# Fitting an antibody to the surface of RsfS

How can an antibody cover a greasy patch of protein while accommodating the polar groups in and around it? This site on ribosomal silencing factor RsfS from Dictyoglomus mixes leucines and aromatic rings with histidine, arginines and acidic residues. Burying hydrocarbon is generally favorable, but a polar group that loses its water needs a new partner.

The effects on binding described here are plausible, but they and the structures are computed, not measured.

Target sequence: MNFLESKEKALRIARIVLEKKAENVIIIDVSQIPGLTDYLVICTGLTNTQRKAIQRSVEEEMEKLGFTPRGIEGREGTGWTLLDYYDLIVHIFSPRAREFYDLESLYENVPKITEF

Starting antibody Fv: VH: EVQLVESGGGLVQPGGSLRLSCAASGFIFSFFGMNWVRQAPGKGLEWVGEIKSKKKKYTTHYAESVKGRFTISRDDSKNSLYLQMNSLKTEDTAVYYCARIVVPVLLAWLLGVNDDPWGQGTTVTVSS VL: DIVMTQTPLSLSVTPGQPASISCKSSQSLLNEFGLNPLNWVLQKPGQSPQRLIYEASYRLSGVPDRFSGSGSGTDFTLKISRVEAEDVGVYYCMQSFSPSTFGQGTKLEIK

In silico complex, binder last:
């Protein structure tokens, strides 16, 4: 039941966040880079309420698939929420926090998936 | 394992020049900004300056006490950080350390930052 | 420049007892994203500095959990719940904005 390739998990999460009207949704394949994970799903929610709804929807979908997070980080009002699912990390940003952290520029030469 | 190794220190006369190096290993050097910090004999730690990562366009900043005399540079292809010190003064006598610029906790966690070592230091003595 | 003020500057502690070091900044370190770039650094006798705590409260790998950092804005604290002999040295707080600045240091000794 819970056997699912990391890429397929990332694709499912990207579709879920799009259904919640997240903006600028991308998947970054970091499997070839030393680090804690294989895929990043990065998205933007305009309001705190929307970002919480996105987070809840990701948690519900992953629970249905039998996956439990290693951790959830992000203090209220910071504009950055992180959901750690071991081989996949979901980043939910406010527009300003996304520009500030600019994770994408760290990975400019790394494969990205924008169609899903 | 993360390692930083400073070198290039020595004895130099006031008005002289010296170039310090810091060799980095065990991490993706280009992802991180770097600091120079010094410690005069018997004194506390003093920030000298920084050079930002490639992402931040290698921007540099300096303590007022060294501005115009010191230049920080880096070569990401060689995992190396440099400090060019010109017009040296006796008050520049210190042990010089390199260290990574600290990143926010969520970014540190994402990049796998588990430790944050300083180098062993290299001694610069400015004396007649 | 942001001035970092540590108190006390010297601390003598009986082994097994707690210790507390205060660090105050001349202006708030809290940014709009909820971050406090405040670090605690230990320099043991004859050694290079080593970072213990970053972002006010997060321990680096290998730092014993008897060390804890807290605070936000202008007031920060490092606590050692039970001081051990290996904890002797000089403790510095450091803010990581540019230009970065250090506190004066707090020398911890064993009674």
């Amino acid at each position: 039941m819970n056997f699912l390739e990391s890429k397929e998990k990332a694709l499912r999460i990207a579709r879920i966040v799009l259904e919640k009207k997240a903006e600028n949704v991308i998947i970054i394949d970091v499997s070839q880079i030393p680090g804690l994970t294989d895929y990043l799903v990065i998205c933007t929610g305009l309001t705190n309420t929307q970002r919480k709804a996105i987070q809840r929807s990701v948690e519900e979908e992953m629970e249905k698939l039998g996956f439990t997070p290693r951790g959830i980080e992000g203090r209220e009002g910071t504009g950055w929420t992180l959901l750690d699912y071991y081989d996949l990390i979901v980043h939910i940003f406010s527009p300003r926090a996304r520009e500030f952290y600019d994770l994408e520029s760290l990975y400019e030469n790394v494969p990205k998936i924008t169609e899903f | 394992e993360v390692q930083l190794v400073e070198s290039g220190g020595g004895l130099v006369q006031p008005g002289g020049s010296l170039r310090l190096s810091c060799a980095a290993s065990g991490f993706i050097f280009s992802f991180f900004g770097m600091n120079w910090v010094r410690q005069a004999p018997g004194k506390g730690l003093e920030w000298v300056g920084e050079i930002k990562s490639k992402k931040k366009k290698y921007t540099t900043h300096y303590a007022e006490s060294v501005k115009g005399r010191f230049t920080i540079s880096r070569d990401d292809s060689k995992n190396s950080l440099y400090l060019q010190m010109n017009s040296l003064k006796t008050e520049d006598t210190a042990v010089y350390y390199c260290a990574r610029i600290v990143v926010p906790v969520l970014l540190a966690w994402l990049l796998g930052v588990n430790d944050d070592p300083w180098g062993q230091g290299t001694t610069v003595t400015v004396s007649s | 420049d942001i001035v970092m003020t540590q108190t006390p500057l010297s601390l003598s502690v009986t082994p097994g007892q707690p210790a507390s070091i205060s660090c105050k900044s001349s202006q708030s370190l809290l940014n709009e994203f909820g971050l406090n770039p405040l670090n605690w650094v230990l320099q043991k006798p004859g050694q290079s500095p080593q970072r213990l705590i970053y972002e006010a409260s997060y321990r680096l790998s290998g730092v014993p959990d008897r060390f804890s950092g807290s605070g936000s804005g202008t007031d920060f604290t490092l606590k050692i719940s039970r001081v051990e002999a290996e904890d002797v040295g000089v403790y510095y707080c450091m803010q990581s904005f540019s230009p970065s600045t250090f506190g004066q240091g707090t020398k911890l000794e064993i009674k």

Residues are numbered sequentially along each chain, not by an antibody scheme. Binder residues are marked VH or VL, and unmarked residues belong to RsfS. Each variant is compared with the parent sequence, the best design up to that point.

## VH L107G

VH Leu107, in CDR-H3, lightly brushes the target's Trp80, Leu103 and Leu106. What happens when it becomes glycine?

Predicted affinity decreases, and the leucine stays. The variant cannot be placed reliably on the target, so its contacts are unknown. Glycine removes hydrophobic surface and may also loosen the loop.

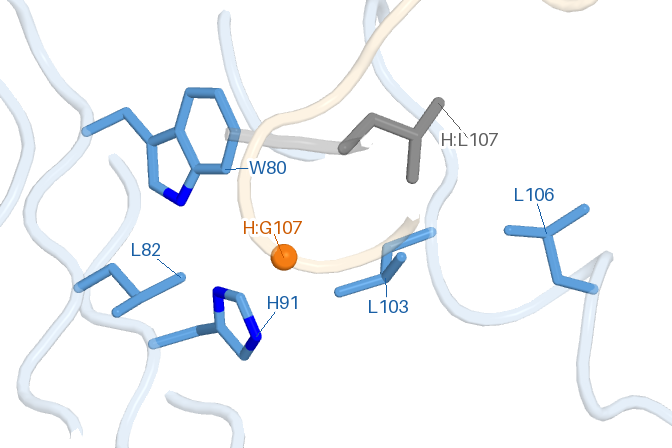
VH L107G near Trp80, Leu103 and Leu106, with the old side chain in gray, the new residue in orange and target residues in blue. Here and below, any dashes link polar atoms that lie close in one sampled model; some don't hold up in repeat predictions, and the text doesn't count them.

## VH I28F

VH Ile28, in CDR-H1, has no consistent contact with RsfS. Does phenylalanine make a difference?

Predicted binding is essentially unchanged, and the mutation is not kept. The ring reaches Leu106 and VH Leu107 settles against Trp80, but VH Trp109 loses Leu36, Asp84 and Ile89. These gains and losses may cancel.

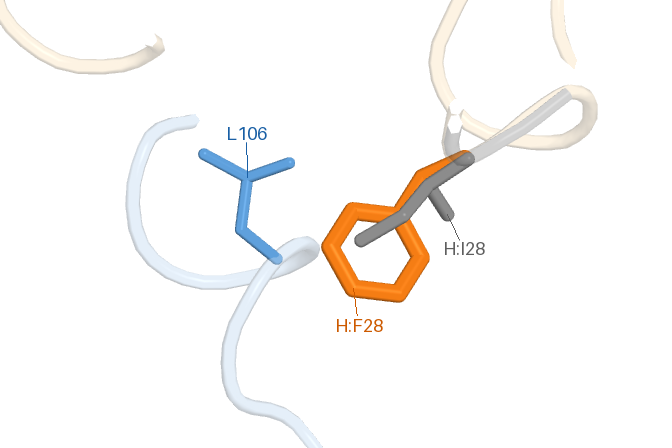
VH I28F beside target Leu106, with the old binder superimposed on the new pose.

## VH P104D

VH Pro104, in CDR-H3, rests against Tyr101. How does aspartate fare in its place?

The variant is predicted to bind worse and is set aside. No dependable model of its complex emerges. Aspartate plausibly gives up proline's backbone restraint while bringing a charge to an aromatic surface.

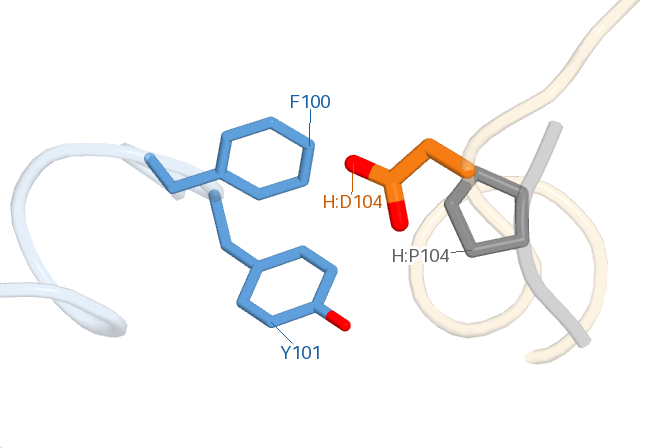
VH P104D with target Phe100 and Tyr101.

## VL F33Y

VL Phe33, in CDR-L1, lies against the helical residues Arg96, Ala97 and Phe100. What does adding tyrosine's hydroxyl do?

The mutation is predicted to destabilize the complex, so phenylalanine remains. The pose is too uncertain to reveal contacts, though the hydroxyl may lack room or a hydrogen-bond partner.

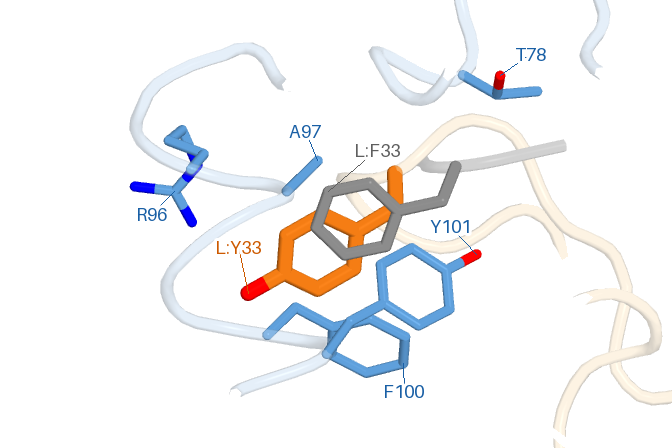
VL F33Y with target Arg96, Ala97 and Phe100.

## VL P37Y

VL Pro37, also in CDR-L1, makes no lasting contact with the target. Does a tyrosine here matter?

Predicted affinity increases, and this variant becomes the parent sequence. The tyrosine only grazes Phe100, but VL Leu35 now rests on that ring. The benefit may be partly indirect, through a better-positioned loop.

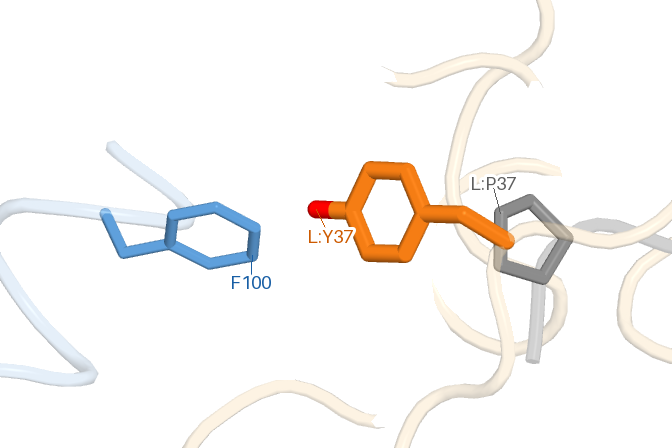
VL P37Y beside target Phe100.

## VH P104V

Can valine, also small and nonpolar, stand in for VH Pro104 against Tyr101?

This variant underperforms in silico and is dropped. Valine still meets Tyr101, and VH Lys55 gains a hydrogen bond to the Asp102 backbone, but VH Leu106 loses Glu73 and VH Trp109 loses Leu36 and Ile89. Since both charged and nonpolar replacements fall short, proline probably helps shape CDR-H3.

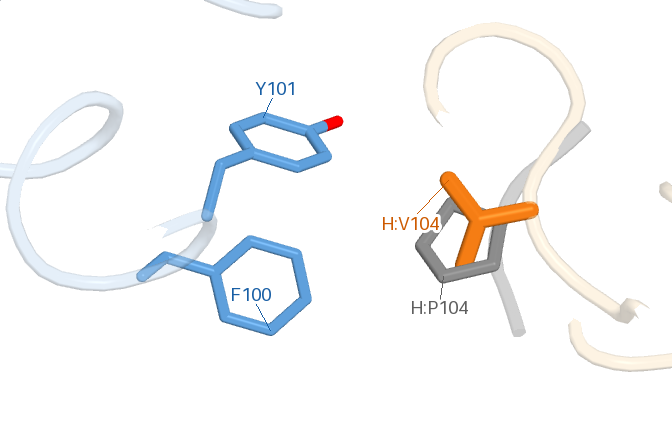
VH P104V with target Phe100 and Tyr101.

## VH L110T

In the parent sequence, VH Leu110 of CDR-H3 contacts Leu103. What follows from substituting the smaller, polar threonine?

Predicted binding is stronger, and the mutation is carried forward. Threonine fits against Leu40 and His91 on the target's strands and hydrogen-bonds to the histidine, which may explain the gain. Elsewhere, VH Phe31 reaches Tyr107, VH Lys55 bonds to the Asp102 backbone, and VH Trp109 trades Leu36 and Ile89 for Gly71.

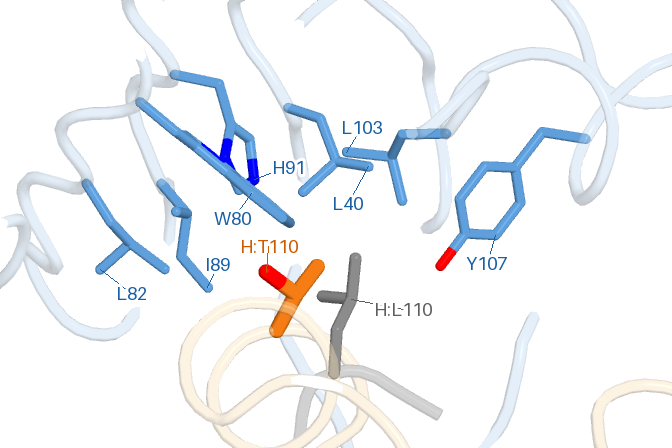
VH L110T among target residues including Leu40, His91 and Leu103.

## VL F33A

What if VL Phe33, which spans Arg96, Ala97 and Phe100, is trimmed to alanine?

Predicted affinity decreases sharply, so the ring is retained. Of those partners, alanine keeps only Phe100. VL Ser57 gains a hydrogen bond to Arg75, and VH Trp109 loses Gly71. Together with the tyrosine result, this suggests a surface suited to a large, wholly nonpolar ring.

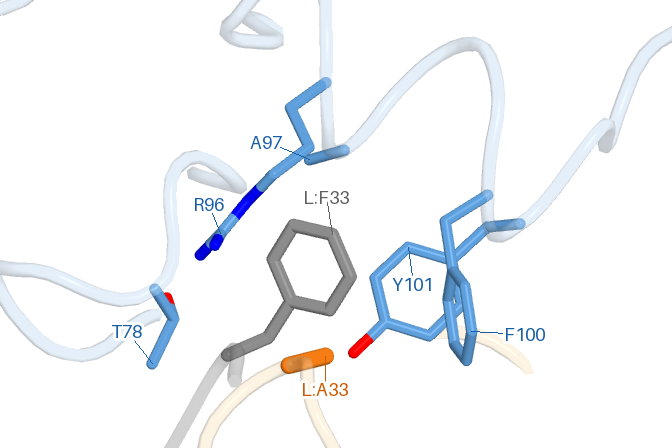
VL F33A with target Arg96, Ala97 and Phe100.

## VL G34E

VL Gly34, in CDR-L1, is just within reach of Arg75. How does glutamate compare?

The mutation is predicted to stabilize the complex and joins the parent sequence. The new residue hydrogen-bonds through its backbone to Arg75. Placing a negative charge near this loop arginine probably helps too.

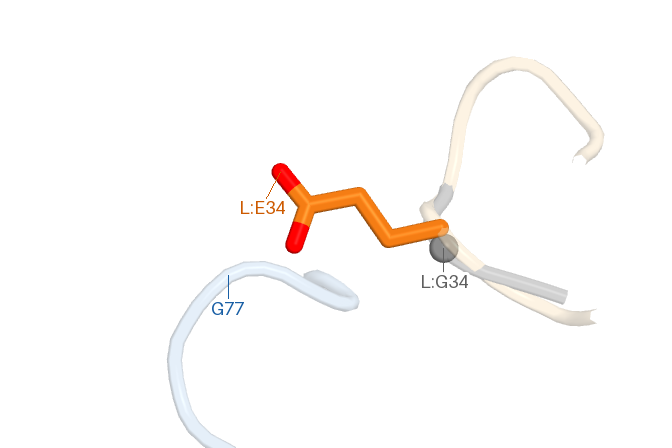
VL G34E beside target Gly77.

## VH W109L and VL L35I

VH Trp109, in CDR-H3, contacts Gly71, Glu73, Leu82 and Asp84 and hydrogen-bonds to that aspartate. VL Leu35, in CDR-L1, now only skims Arg75 and Tyr101. What happens when they become leucine and isoleucine, respectively?

The pair outperforms the parent sequence in silico, and both are kept. VH Leu109 retains Glu73 and Leu82, while VL Ile35 nestles against Phe100 and Tyr101. Contact with Leu103 passes from VH Thr110 to VH Leu107. Closer packing on the aromatic rings may outweigh the lost hydrogen bond, but neither mutation can be credited alone.

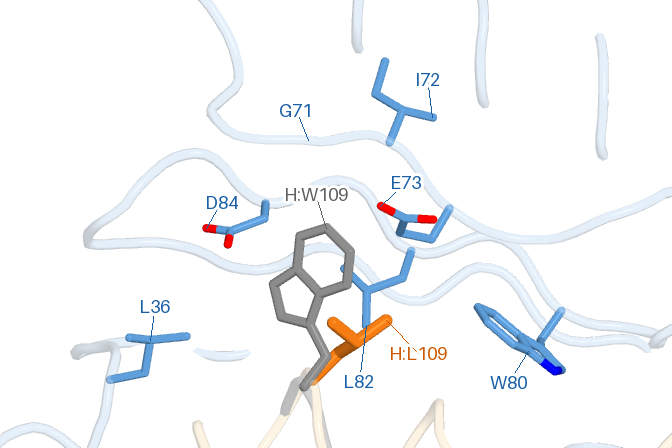
VH W109L with target Gly71, Glu73, Leu82 and Asp84.

## VH F31Y and VH L111W

VH Phe31, in CDR-H1, covers Leu106 and Tyr107, and VH Leu111, in CDR-H3, also meets Leu106. What is the effect of enlarging them to tyrosine and tryptophan?

The variant is predicted to bind far worse, and neither mutation is adopted. Both new residues touch Leu106, but VH Tyr31 lacks the Tyr107 contact. VH Val105 also loses Trp80, and VL Glu34 loses Gly77. Extra bulk may shift the interface, although the two effects cannot be separated.

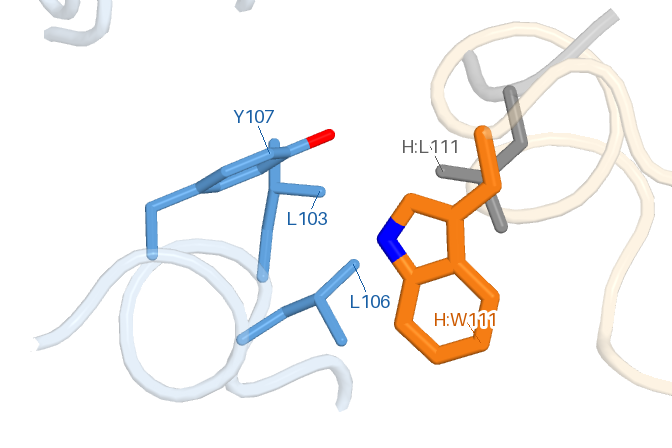
VH L111W with target Leu103, Leu106 and Tyr107.

## VH F31Q

How does glutamine do in place of VH Phe31, which sits on Leu106 and Tyr107?

Predicted binding is much weaker, leaving the parent sequence unchanged. Glutamine touches Leu106 and hydrogen-bonds to its backbone but misses Tyr107. VH Lys55 loses Asp102, Leu106 and its bond to the Tyr101 backbone, while VH Leu107 gains Tyr101 and VH Thr110 gains Leu103. The new interactions apparently cannot replace the aromatic packing and the lysine's hold.

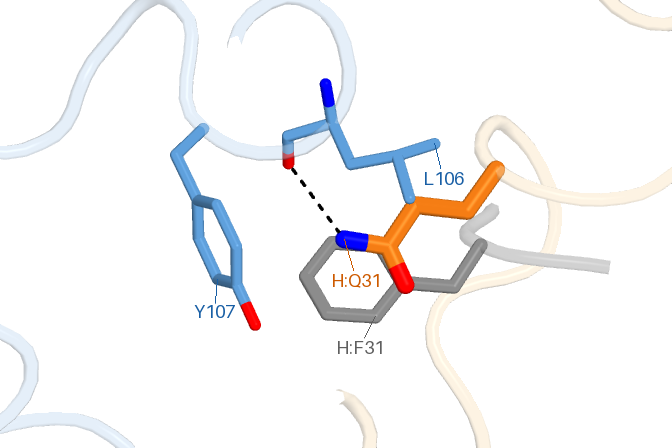
VH F31Q with target Leu106 and Tyr107.

## VL E32L

VL Glu32, in CDR-L1, forms a salt bridge with Arg96. What does leucine do here?

The variant underperforms in silico, so glutamate stays. Leucine makes only glancing contact with Gly77, and the missing charge pair is the likely cost.

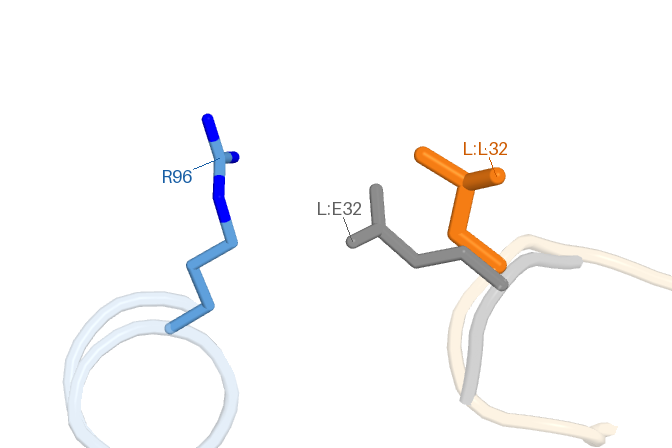
VL E32L beside target Arg96.

## VH L109N

VH Leu109 lies against Glu73 and Leu82 on the target's strands. How does asparagine, similar in size but polar, compare?

The mutation is predicted to destabilize the complex severely and is discarded. Asparagine is only loosely in touch with Leu36, Glu73 and Leu82, and VL Glu34 loses Gly77. The amide probably sheds water without adequate compensation where leucine or tryptophan offers hydrophobic surface.

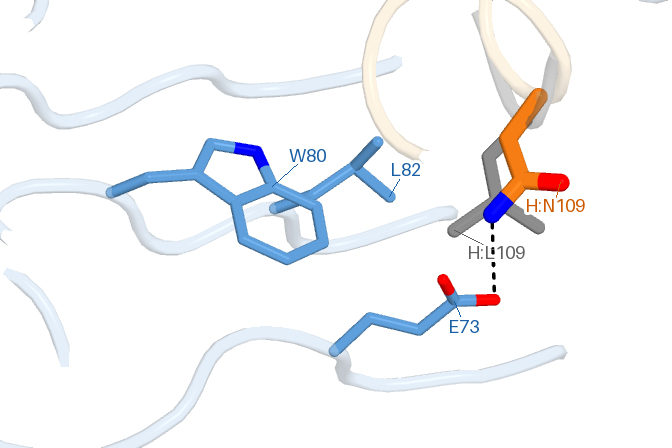
VH L109N with target Glu73, Trp80 and Leu82.

## VH L107I

VH Leu107 now leans on Leu103. Does moving its branch point, as isoleucine does, have an effect?

Predicted affinity is about the same, and leucine is retained. Isoleucine keeps Leu103 and adds Tyr101. Given the glycine result, hydrophobic bulk seems to matter more here than exact shape.

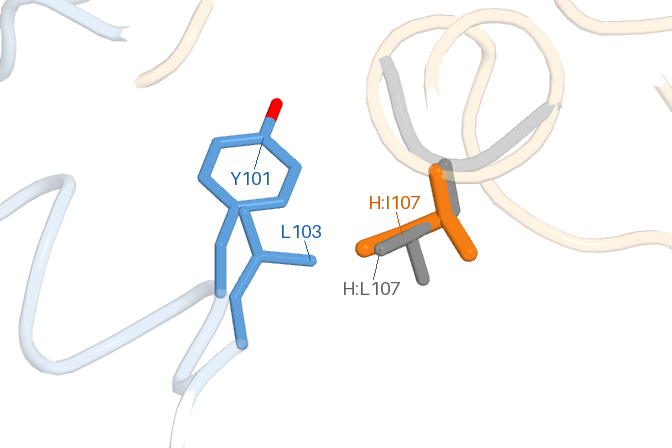
VH L107I with target Tyr101 and Leu103.

## The resulting design

The best design overall combines VH W109L and L110T with VL G34E, L35I and P37Y. It is predicted to bind far better than the start, and its interface is modelled with confidence. In this model, VL Glu34 forms a salt bridge with Arg75 and touches Gly77.

Final sequence: VH: EVQLVESGGGLVQPGGSLRLSCAASGFIFSFFGMNWVRQAPGKGLEWVGEIKSKKKKYTTHYAESVKGRFTISRDDSKNSLYLQMNSLKTEDTAVYYCARIVVPVLLALTLGVNDDPWGQGTTVTVSS VL: DIVMTQTPLSLSVTPGQPASISCKSSQSLLNEFEINYLNWVLQKPGQSPQRLIYEASYRLSGVPDRFSGSGSGTDFTLKISRVEAEDVGVYYCMQSFSPSTFGQGTKLEIK

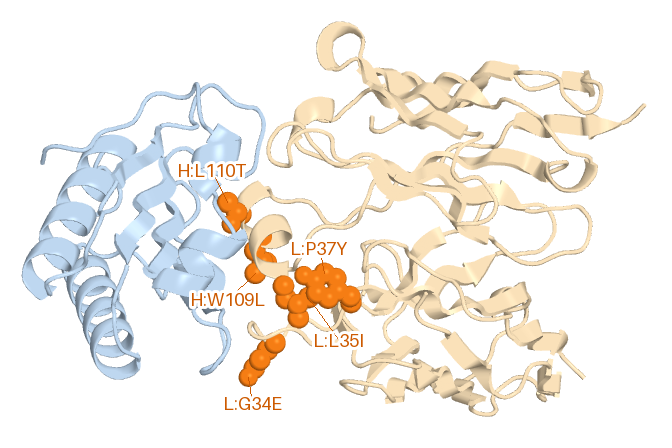
The final complex, with RsfS in pale blue, the antibody in pale orange and side chains that differ from the start as orange spheres.

## What RsfS wants from a binder

The predictions favor a largely aliphatic CDR-H3. VH Pro104 meets Tyr101, VH Val105 meets Trp80, and VH Leu106 spans both rings and Phe93. VH Leu107, VH Leu109 and VH Leu111 cover the target's Leu103, Leu82 and Leu106, respectively. Amid this hydrocarbon, VH Thr110 supplies a small hydrogen-bonding partner for His91.

Against the helical residues, the models prefer phenylalanine at VH 31 and VL 33. VL Ile35, tested only alongside VH W109L, adds nonpolar contact with Phe100 and Tyr101, and tyrosine is preferred to proline at VL 37. Glutamates at VL 32 and VL 34 pair with Arg96 and Arg75, while VH Lys55 in CDR-H2 bonds to the Tyr101 backbone.

The predictions argue against replacing VH Pro104, stripping the side chain from VH 107, removing the charge at VL 32 or putting a small polar amide at VH 109. They also discourage shrinking either phenylalanine or making it more polar, and enlarging VH 31 and VH 111 together. An added contact seems most useful when the surrounding packing survives it.